Nanobody recognition of a TetR/AcrR family regulator

This site on a TetR/AcrR family transcriptional regulator mixes oily and charged groups across helices and loops. A binder must shield the nonpolar side chains from water while leaving their acidic and basic neighbours solvated or paired. Every structure here is computed, and every verdict on binding comes from a prediction of the interface, not a measurement.

Target sequence: MPPRAAPLPPEERRAAIVRATLPLLEEHGTEVSTKQIAEAAGVAEGTIFRAFGSKDALIEAAFAAAMDTTDLIRALEGIDRSLPLRERMVAAVEVGQRRLRGVFRLMVALRLRRPPDLKPSPLEEARRKRESDLANAAFADLLRPDADQLRFPPEEVVRRIGLITFSATHPLISGGQVLSAEEIVDFALDGVRQRDSERPAAQEIAEFARGGPGNHDSGDA

Starting nanobody: EVQLVESGGGVVQPGRSLRLSCAASGFLISLLSMHWVRQAPGKGLEWIGNILSSGTTEYNPSLKSLVTISRDDSTNTLYLQMNSLRAEDTAIYYCARSFLNLHFFNYWGKGTLVTVSS

Folding the sequences together gives this model.
Amino acid sequence: MPPRAAPLPPEERRAAIVRATLPLLEEHGTEVSTKQIAEAAGVAEGTIFRAFGSKDALIEAAFAAAMDTTDLIRALEGIDRSLPLRERMVAAVEVGQRRLRGVFRLMVALRLRRPPDLKPSPLEEARRKRESDLANAAFADLLRPDADQLRFPPEEVVRRIGLITFSATHPLISGGQVLSAEEIVDFALDGVRQRDSERPAAQEIAEFARGGPGNHDSGDA
Amino acid sequence: EVQLVESGGGVVQPGRSLRLSCAASGFLISLLSMHWVRQAPGKGLEWIGNILSSGTTEYNPSLKSLVTISRDDSTNTLYLQMNSLRAEDTAIYYCARSFLNLHFFNYWGKGTLVTVSS
Repeated sequence: MPPRAAPLPPEERRAAIVRATLPLLEEHGTEVSTKQIAEAAGVAEGTIFRAFGSKDALIEAAFAAAMDTTDLIRALEGIDRSLPLRERMVAAVEVGQRRLRGVFRLMVALRLRRPPDLKPSPLEEARRKRESDLANAAFADLLRPDADQLRFPPEEVVRRIGLITFSATHPLISGGQVLSAEEIVDFALDGVRQRDSERPAAQEIAEFARGGPGNHDSGDA
Repeated sequence: EVQLVESGGGVVQPGRSLRLSCAASGFLISLLSMHWVRQAPGKGLEWIGNILSSGTTEYNPSLKSLVTISRDDSTNTLYLQMNSLRAEDTAIYYCARSFLNLHFFNYWGKGTLVTVSS
């Protein structure tokens, strides 16, 4: 019999069991046994029943944890702000893609399907909006130091990147052609990065006054 | 084996009330999200509402004043109370199982037909 881990506080124990359960749900769906979960979590099977009351309650708790955006927000806030703009964007998209893949795999494993005709519930829509608003705010904060490099406010840039990321990561919408974070960011940057043709005239005048090589277009004007 | 069986459908006159039942087996309805959905003849599916494991209910805004969802945990049965029935409420009524308030369902009942005729 393998040695049991040192006792954890009840909340930490529940979280550890949930964390061990998620990969098993992705692999086995609801067919996973409490014995398999107990082995993966390093606890006795009776501990699962004491902590959750039933397998169904544990699966509900695991699904709720997978839908929680707290870890997503913390990961975005933890991105190194000294990185160049492109690399911060790539890191943020990778964080978002990792979460999306986990949620999509879990829905497939649990055989959850939306009928084509059915619109999301008001609570589902509200949850999606809250999650989107929080993640978008954290992502926009990563872009704000370089707002002068962007044609649109950081919030609008993030909104557009989010649409692309969701579609390019979703297994059905993408048609199985999932894009990398680099591909998404490089595509998006070509559409949102500030263009030289929109550079303020003051900069052009200053360069002309200094006699720079590219400033001697005065013969045409 | 997970099974959902709707009952209580039939022919009713406009203006009357009707209570539908959904008997569940193979799982506890108190631990998951349960939904009511209907399909009128020639129409797509219309979500009616749900009840979460917490007991919290949510309704389609267009139906909210006309319906009430409840459950009896001791009999593992979900209910739909419908009031002031109209001809447009004629439909097959299904119960469905999901997690949380998501409209992604992994089990459905066979449905029960409600016909509202003048």

Numbering is sequential along each chain, not by an antibody scheme. Each mutant is a nanobody made from, and compared with, the current lead, initially the starting design.

The Ser53Phe mutant is predicted to bind worse. In CDR2, Ser53 has no persistent contact with the target, and the mutant cannot be placed reliably, so the contacts leave the loss unexplained.

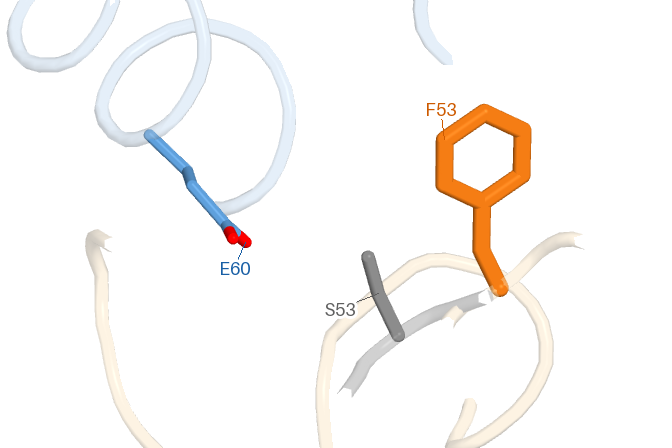
Ser53Phe near target Glu60, with the old side chain gray, the new one orange and the target blue. Only one of the repeated predictions is pictured each time, with dashes for its possible hydrogen bonds; the discussion ignores those that don't recur across predictions.

Phe105Asp/Asn106Met scores below the current lead. In CDR3, Phe105 lies against target Pro115 and Leu118 and shares a backbone hydrogen bond with Arg113, while binder Asn106 meets target Leu112. The mutant's position is uncertain. Aspartate plausibly suits the nonpolar surface poorly, but either mutation could be responsible.

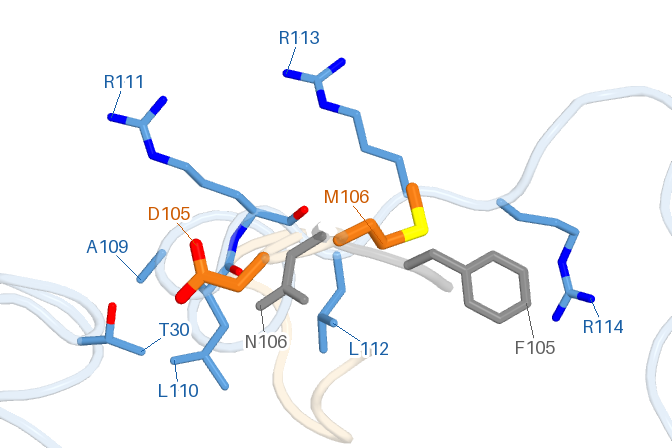
Phe105Asp/Asn106Met overlaid on the earlier pose, near target Leu112 and Arg113.

With His103Asn/Phe105Tyr, predicted binding is weaker. His103 of CDR3 touches target Leu118, Pro120 and Ser121 and hydrogen-bonds to the Lys119 backbone. No dependable complex emerges for the mutant. Asparagine may cover less of this loop, and tyrosine adds a hydroxyl that needs water or a partner.

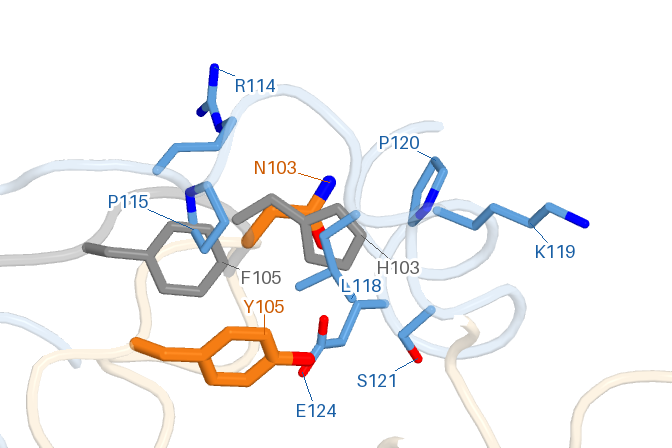
His103Asn/Phe105Tyr beside target Pro115, Leu118, Lys119 and Pro120.

Asn101Arg/His103Asp is predicted to bind worse. Asn101, in CDR3, only grazes target Ser121, Leu123, Glu124 and Arg127. The pair removes the histidine ring and introduces charges beside an already charged surface. Either might be costly, though the model cannot say where the new side chains settle.

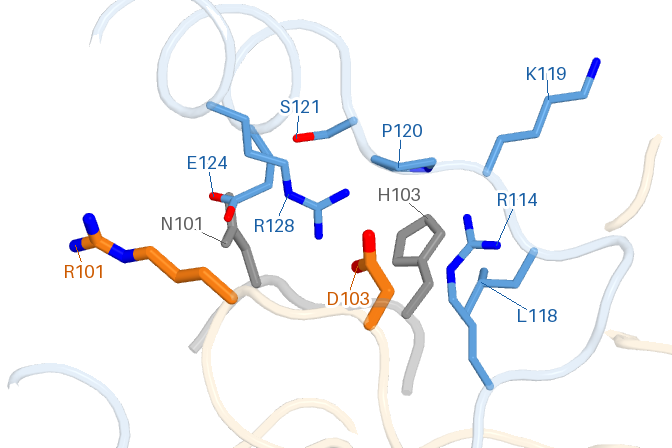
Asn101Arg/His103Asp near target Lys119, Ser121, Glu124 and Arg128.

The Arg97Leu/Phe105Trp mutant scores below the current lead. Arg97, at the base of CDR3, has no regular target partner, and the mutant finds no convincing orientation. Tryptophan may be too bulky beside target Pro115 and Leu118, or losing arginine may disturb the binder's loop.

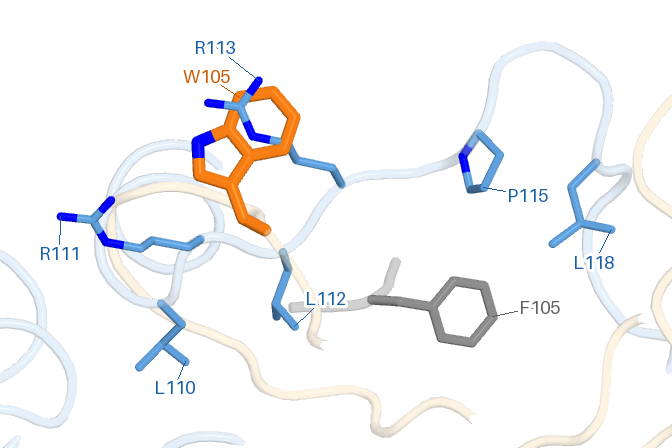
Phe105Trp superimposed on the earlier pose, near target Arg113, Pro115 and Leu118.

Leu28Thr is predicted to bind far better and becomes the current lead. Neither residue at this CDR1 position holds a steady target contact in this comparison. Elsewhere, binder Leu32 gains contact with target Asp56, binder Ser33 hydrogen-bonds to target Glu60, and framework Leu45 forms a backbone hydrogen bond with target Asp117. Binder His103 loses its bond to target Lys119 and its contacts with Pro120 and Ser121. The smaller, polar threonine probably acts indirectly, perhaps by changing how CDR1 sits.

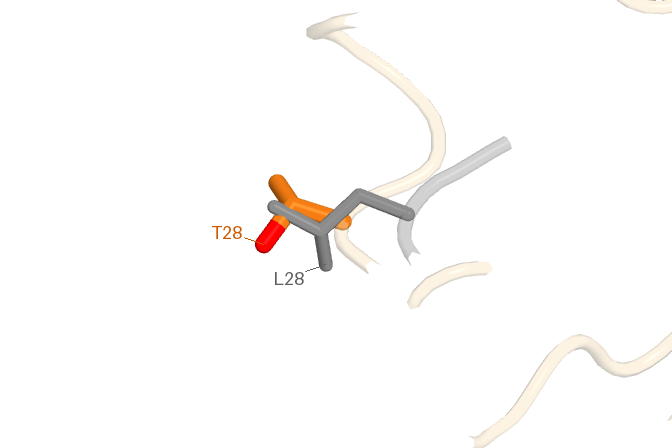
Leu28Thr, with no target residue close enough to draw.

Leu31Ser/Tyr59Lys scores above the current lead, and both mutations are kept. In CDR1, Leu31 rests on target Gly53, whereas Ser31 meets Asp56, a plausible neighbour for a small residue. Position 59 of CDR2 only brushes target Leu123 before and after. Binder Glu58 gains a salt bridge to target Arg127, while binder Leu32 and Ser33 lose interactions with target Glu60, and binder Arg97 loses a salt bridge to target Asp56. Neither mutation can be credited alone.

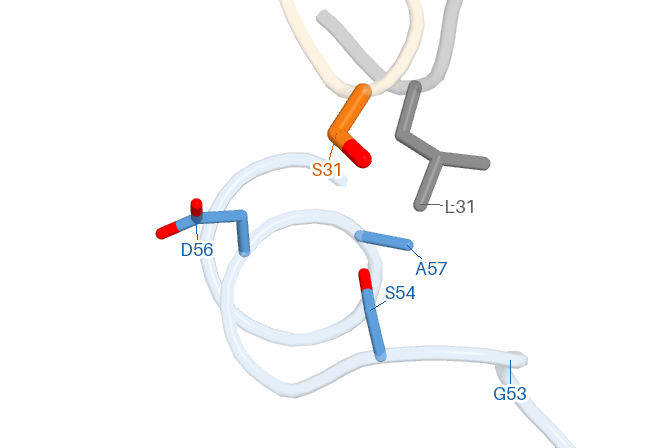
Leu31Ser beside target Gly53, Ser54, Asp56 and Ala57.

For Leu32Asn/Leu100Trp, predicted binding is much weaker. Leu100 of CDR3 fits against target Glu60, Phe63, Ala64 and Met67, and its backbone hydrogen-bonds to Glu60. Tryptophan keeps the nonpolar partners but loses Glu60, while Asn32 in CDR1 lacks leucine's faint contacts with target Asp56 and Glu60. The binder shifts, pulling its Leu45 off target Asp117 and Leu118 and bringing its Glu46 near the like charge of Asp117. New contacts from framework Trp47 apparently do not compensate.

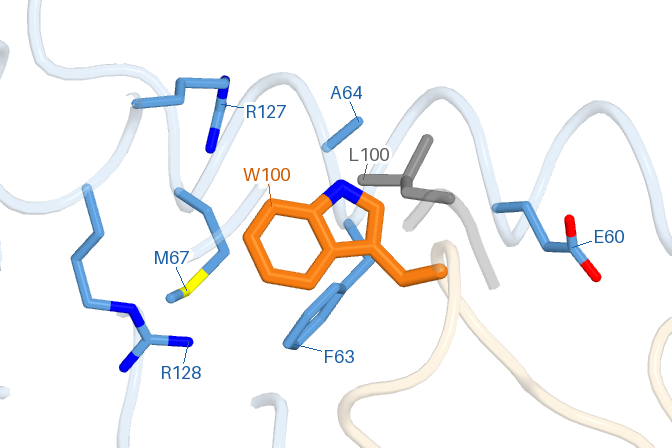
Leu100Trp against target Glu60, Phe63, Ala64 and Met67.

His103Gly/Phe104Leu scores far below the current lead. Binder His103 now hydrogen-bonds to target Glu124, which glycine scarcely reaches. In CDR3, Phe104 nestles among target Met107, Leu112, Arg113 and Arg114, and leucine retains all but Arg113. The salt bridge from binder Glu58 also disappears. Reduced packing and a more flexible loop could both contribute.

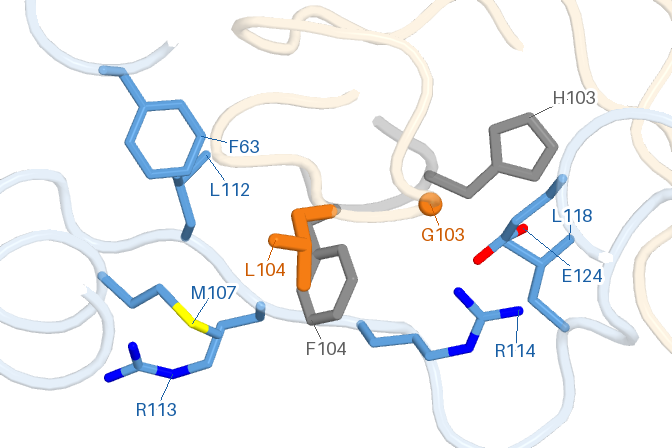
His103Gly/Phe104Leu among target Met107, Leu112, Arg113, Arg114 and Glu124.

The Phe99Tyr/Phe105Gln mutant is predicted to bind much worse. Phe99 of CDR3 occupies a largely oily patch formed by target Ile59, Glu60, Phe63, Leu110 and Leu112, and binder Phe105 covers target Pro115. Both replacements add polar groups that may be costly to bury, although no trustworthy pose is available to check this.

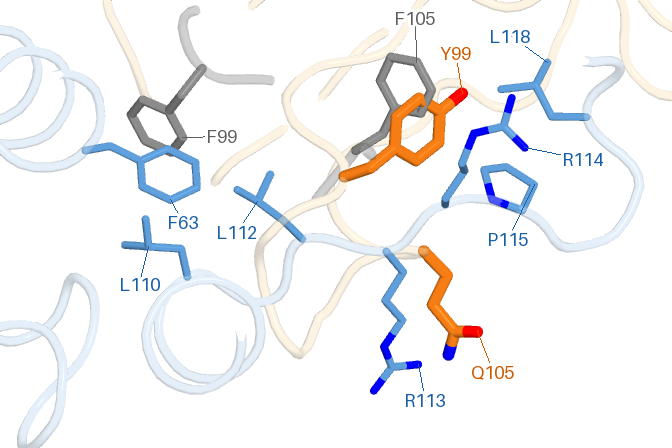
Phe99Tyr/Phe105Gln overlaid on the earlier pose, near target Phe63, Leu110, Leu112 and Pro115.

With Phe104Leu alone, predicted binding is far weaker. Leucine again misses target Arg113. Binder Leu45 loses its backbone bonds to target Asp117 and Lys119, and binder Glu58 its salt bridge, although binder Leu102 and His103 gain contacts. This mutation thus suffices for a large loss without Gly103. A broad, flat ring seems to fill this site in a way that a branched hydrocarbon cannot.

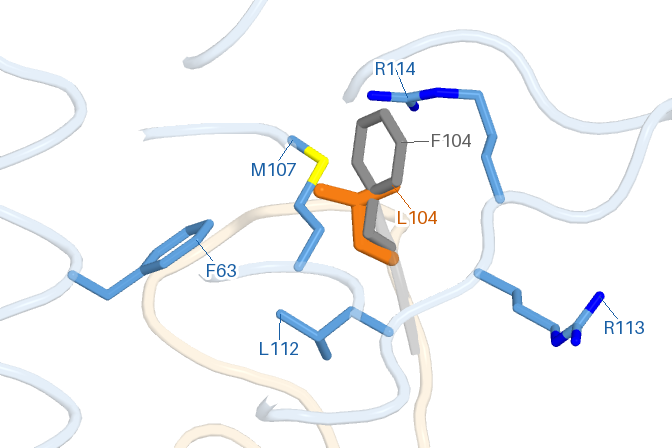
Phe104Leu among target Phe63, Met107, Leu112, Arg113 and Arg114.

Ser31Ala/Tyr107Gln is predicted to bind better and becomes the current lead. Binder Ala31 keeps the contact with target Asp56 and adds Ala57, suggesting that a methyl group fits well against this helix. Position 107 of CDR3 has no lasting target contact in either form, and binder Leu100 stops packing against target Glu60. The gain belongs to the pair, since glutamine could act indirectly.

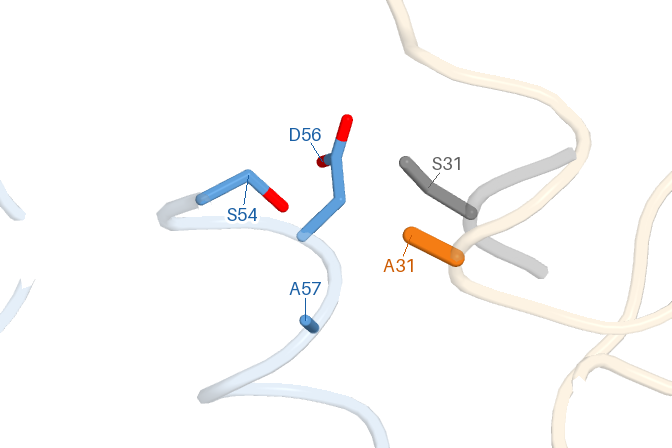
Ser31Ala beside target Ser54, Asp56 and Ala57.

Leu32Asp/His103Gln scores far below the current lead. Binder Leu32 skims target Asp56 and Glu60, and binder His103 leans on target Glu124. The mutant's placement is unresolved. Aspartate could be repelled by the acidic helix, but simply losing the leucine or the histidine ring may matter as much.

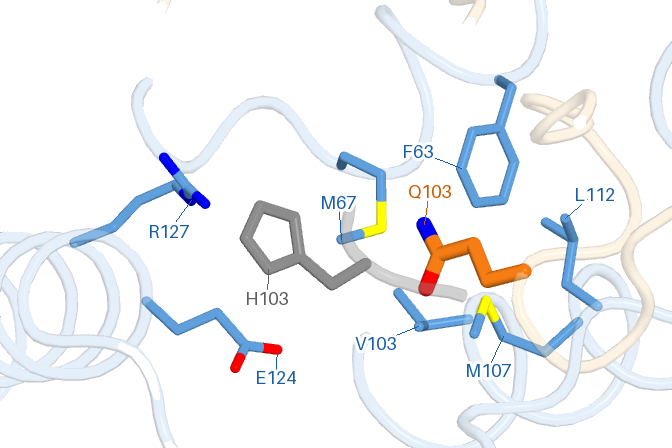
His103Gln superimposed on the earlier pose, near target Phe63, Met67, Glu124 and Arg127.

For His103Met/Asn106Trp, predicted binding is much weaker. In the current lead, Asn106 hydrogen-bonds to the backbone of target Leu110 and touches Arg111 and Leu112. Tryptophan may not fit there, and methionine offers target Glu124 a less polar neighbour than histidine. Without a credible mutant complex, both explanations remain tentative.

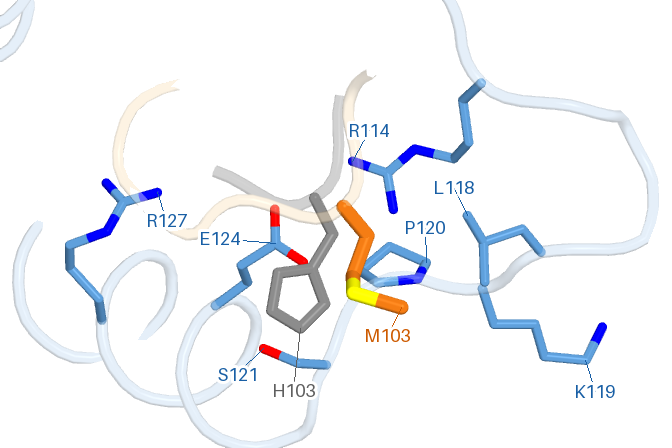
His103Met near target Leu118, Ser121, Glu124 and Arg127.

Leu32Asn alone is predicted to bind far worse. Its light contacts with target Asp56 and Glu60 fade, binder Ala31 leaves target Asp56 and Ala57, and binder Leu45 no longer rests on target Asp117. Binder His103 and Phe105 gain contacts with the target loop. Leucine may therefore support the shape of CDR1. Because this mutation is so costly by itself, the effect of its earlier partner, Leu100Trp, remains unknown.

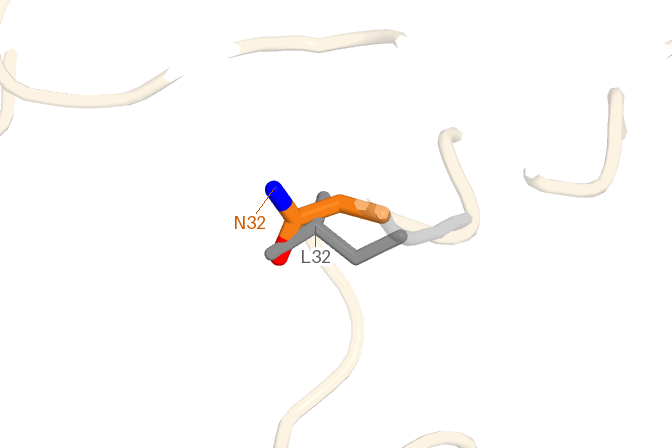
Leu32Asn, with the old binder overlaid on the new pose and no target residue close enough to draw.

The best design carries Leu28Thr/Leu31Ala/Tyr59Lys/Tyr107Gln and scores far above the start. Its interface is modelled with confidence and includes a hydrogen bond from the backbone of binder Thr28 to target Asp56.

Final sequence: EVQLVESGGGVVQPGRSLRLSCAASGFTISALSMHWVRQAPGKGLEWIGNILSSGTTEKNPSLKSLVTISRDDSTNTLYLQMNSLRAEDTAIYYCARSFLNLHFFNQWGKGTLVTVSS

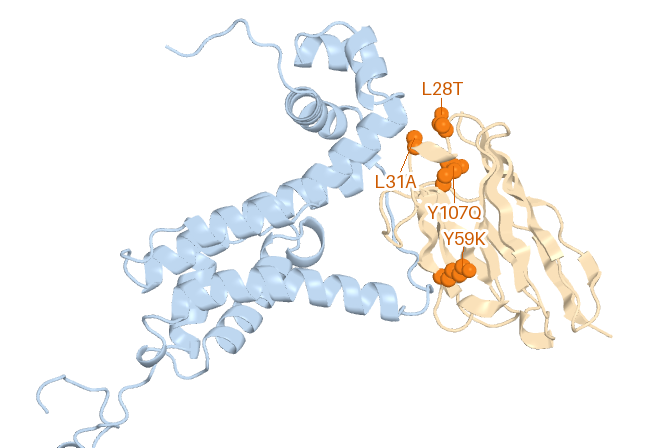
The final complex, with the target pale blue, the binder pale orange and side chains that differ from the start as orange spheres.

The predictions favor a binder built around a hydrophobic CDR3. Its Phe99 and Leu100 cover the target helix around Phe63, its Phe104 sits among target Met107, Leu112, Arg113 and Arg114, and its Phe105 lies on target Pro115. The evidence for an aromatic ring is clearest at binder position 104. Polar binder residues Asn101, His103 and Asn106 meet target Arg127, Glu124 and the Leu110 backbone, respectively. Framework Leu45 pairs its backbone with target Asp117 and Lys119, while framework Trp47, Pro61 and Trp108 add nonpolar packing.

In CDR1, the predictions favor threonine at 28, leucine at 32 and, less certainly, a small residue at 31. They argue against asparagine at binder position 32 and leucine at 104. On the weaker evidence of paired mutations, they also discourage replacing binder His103, making the CDR3 phenylalanines more polar, or adding bulk at binder positions 105 and 106.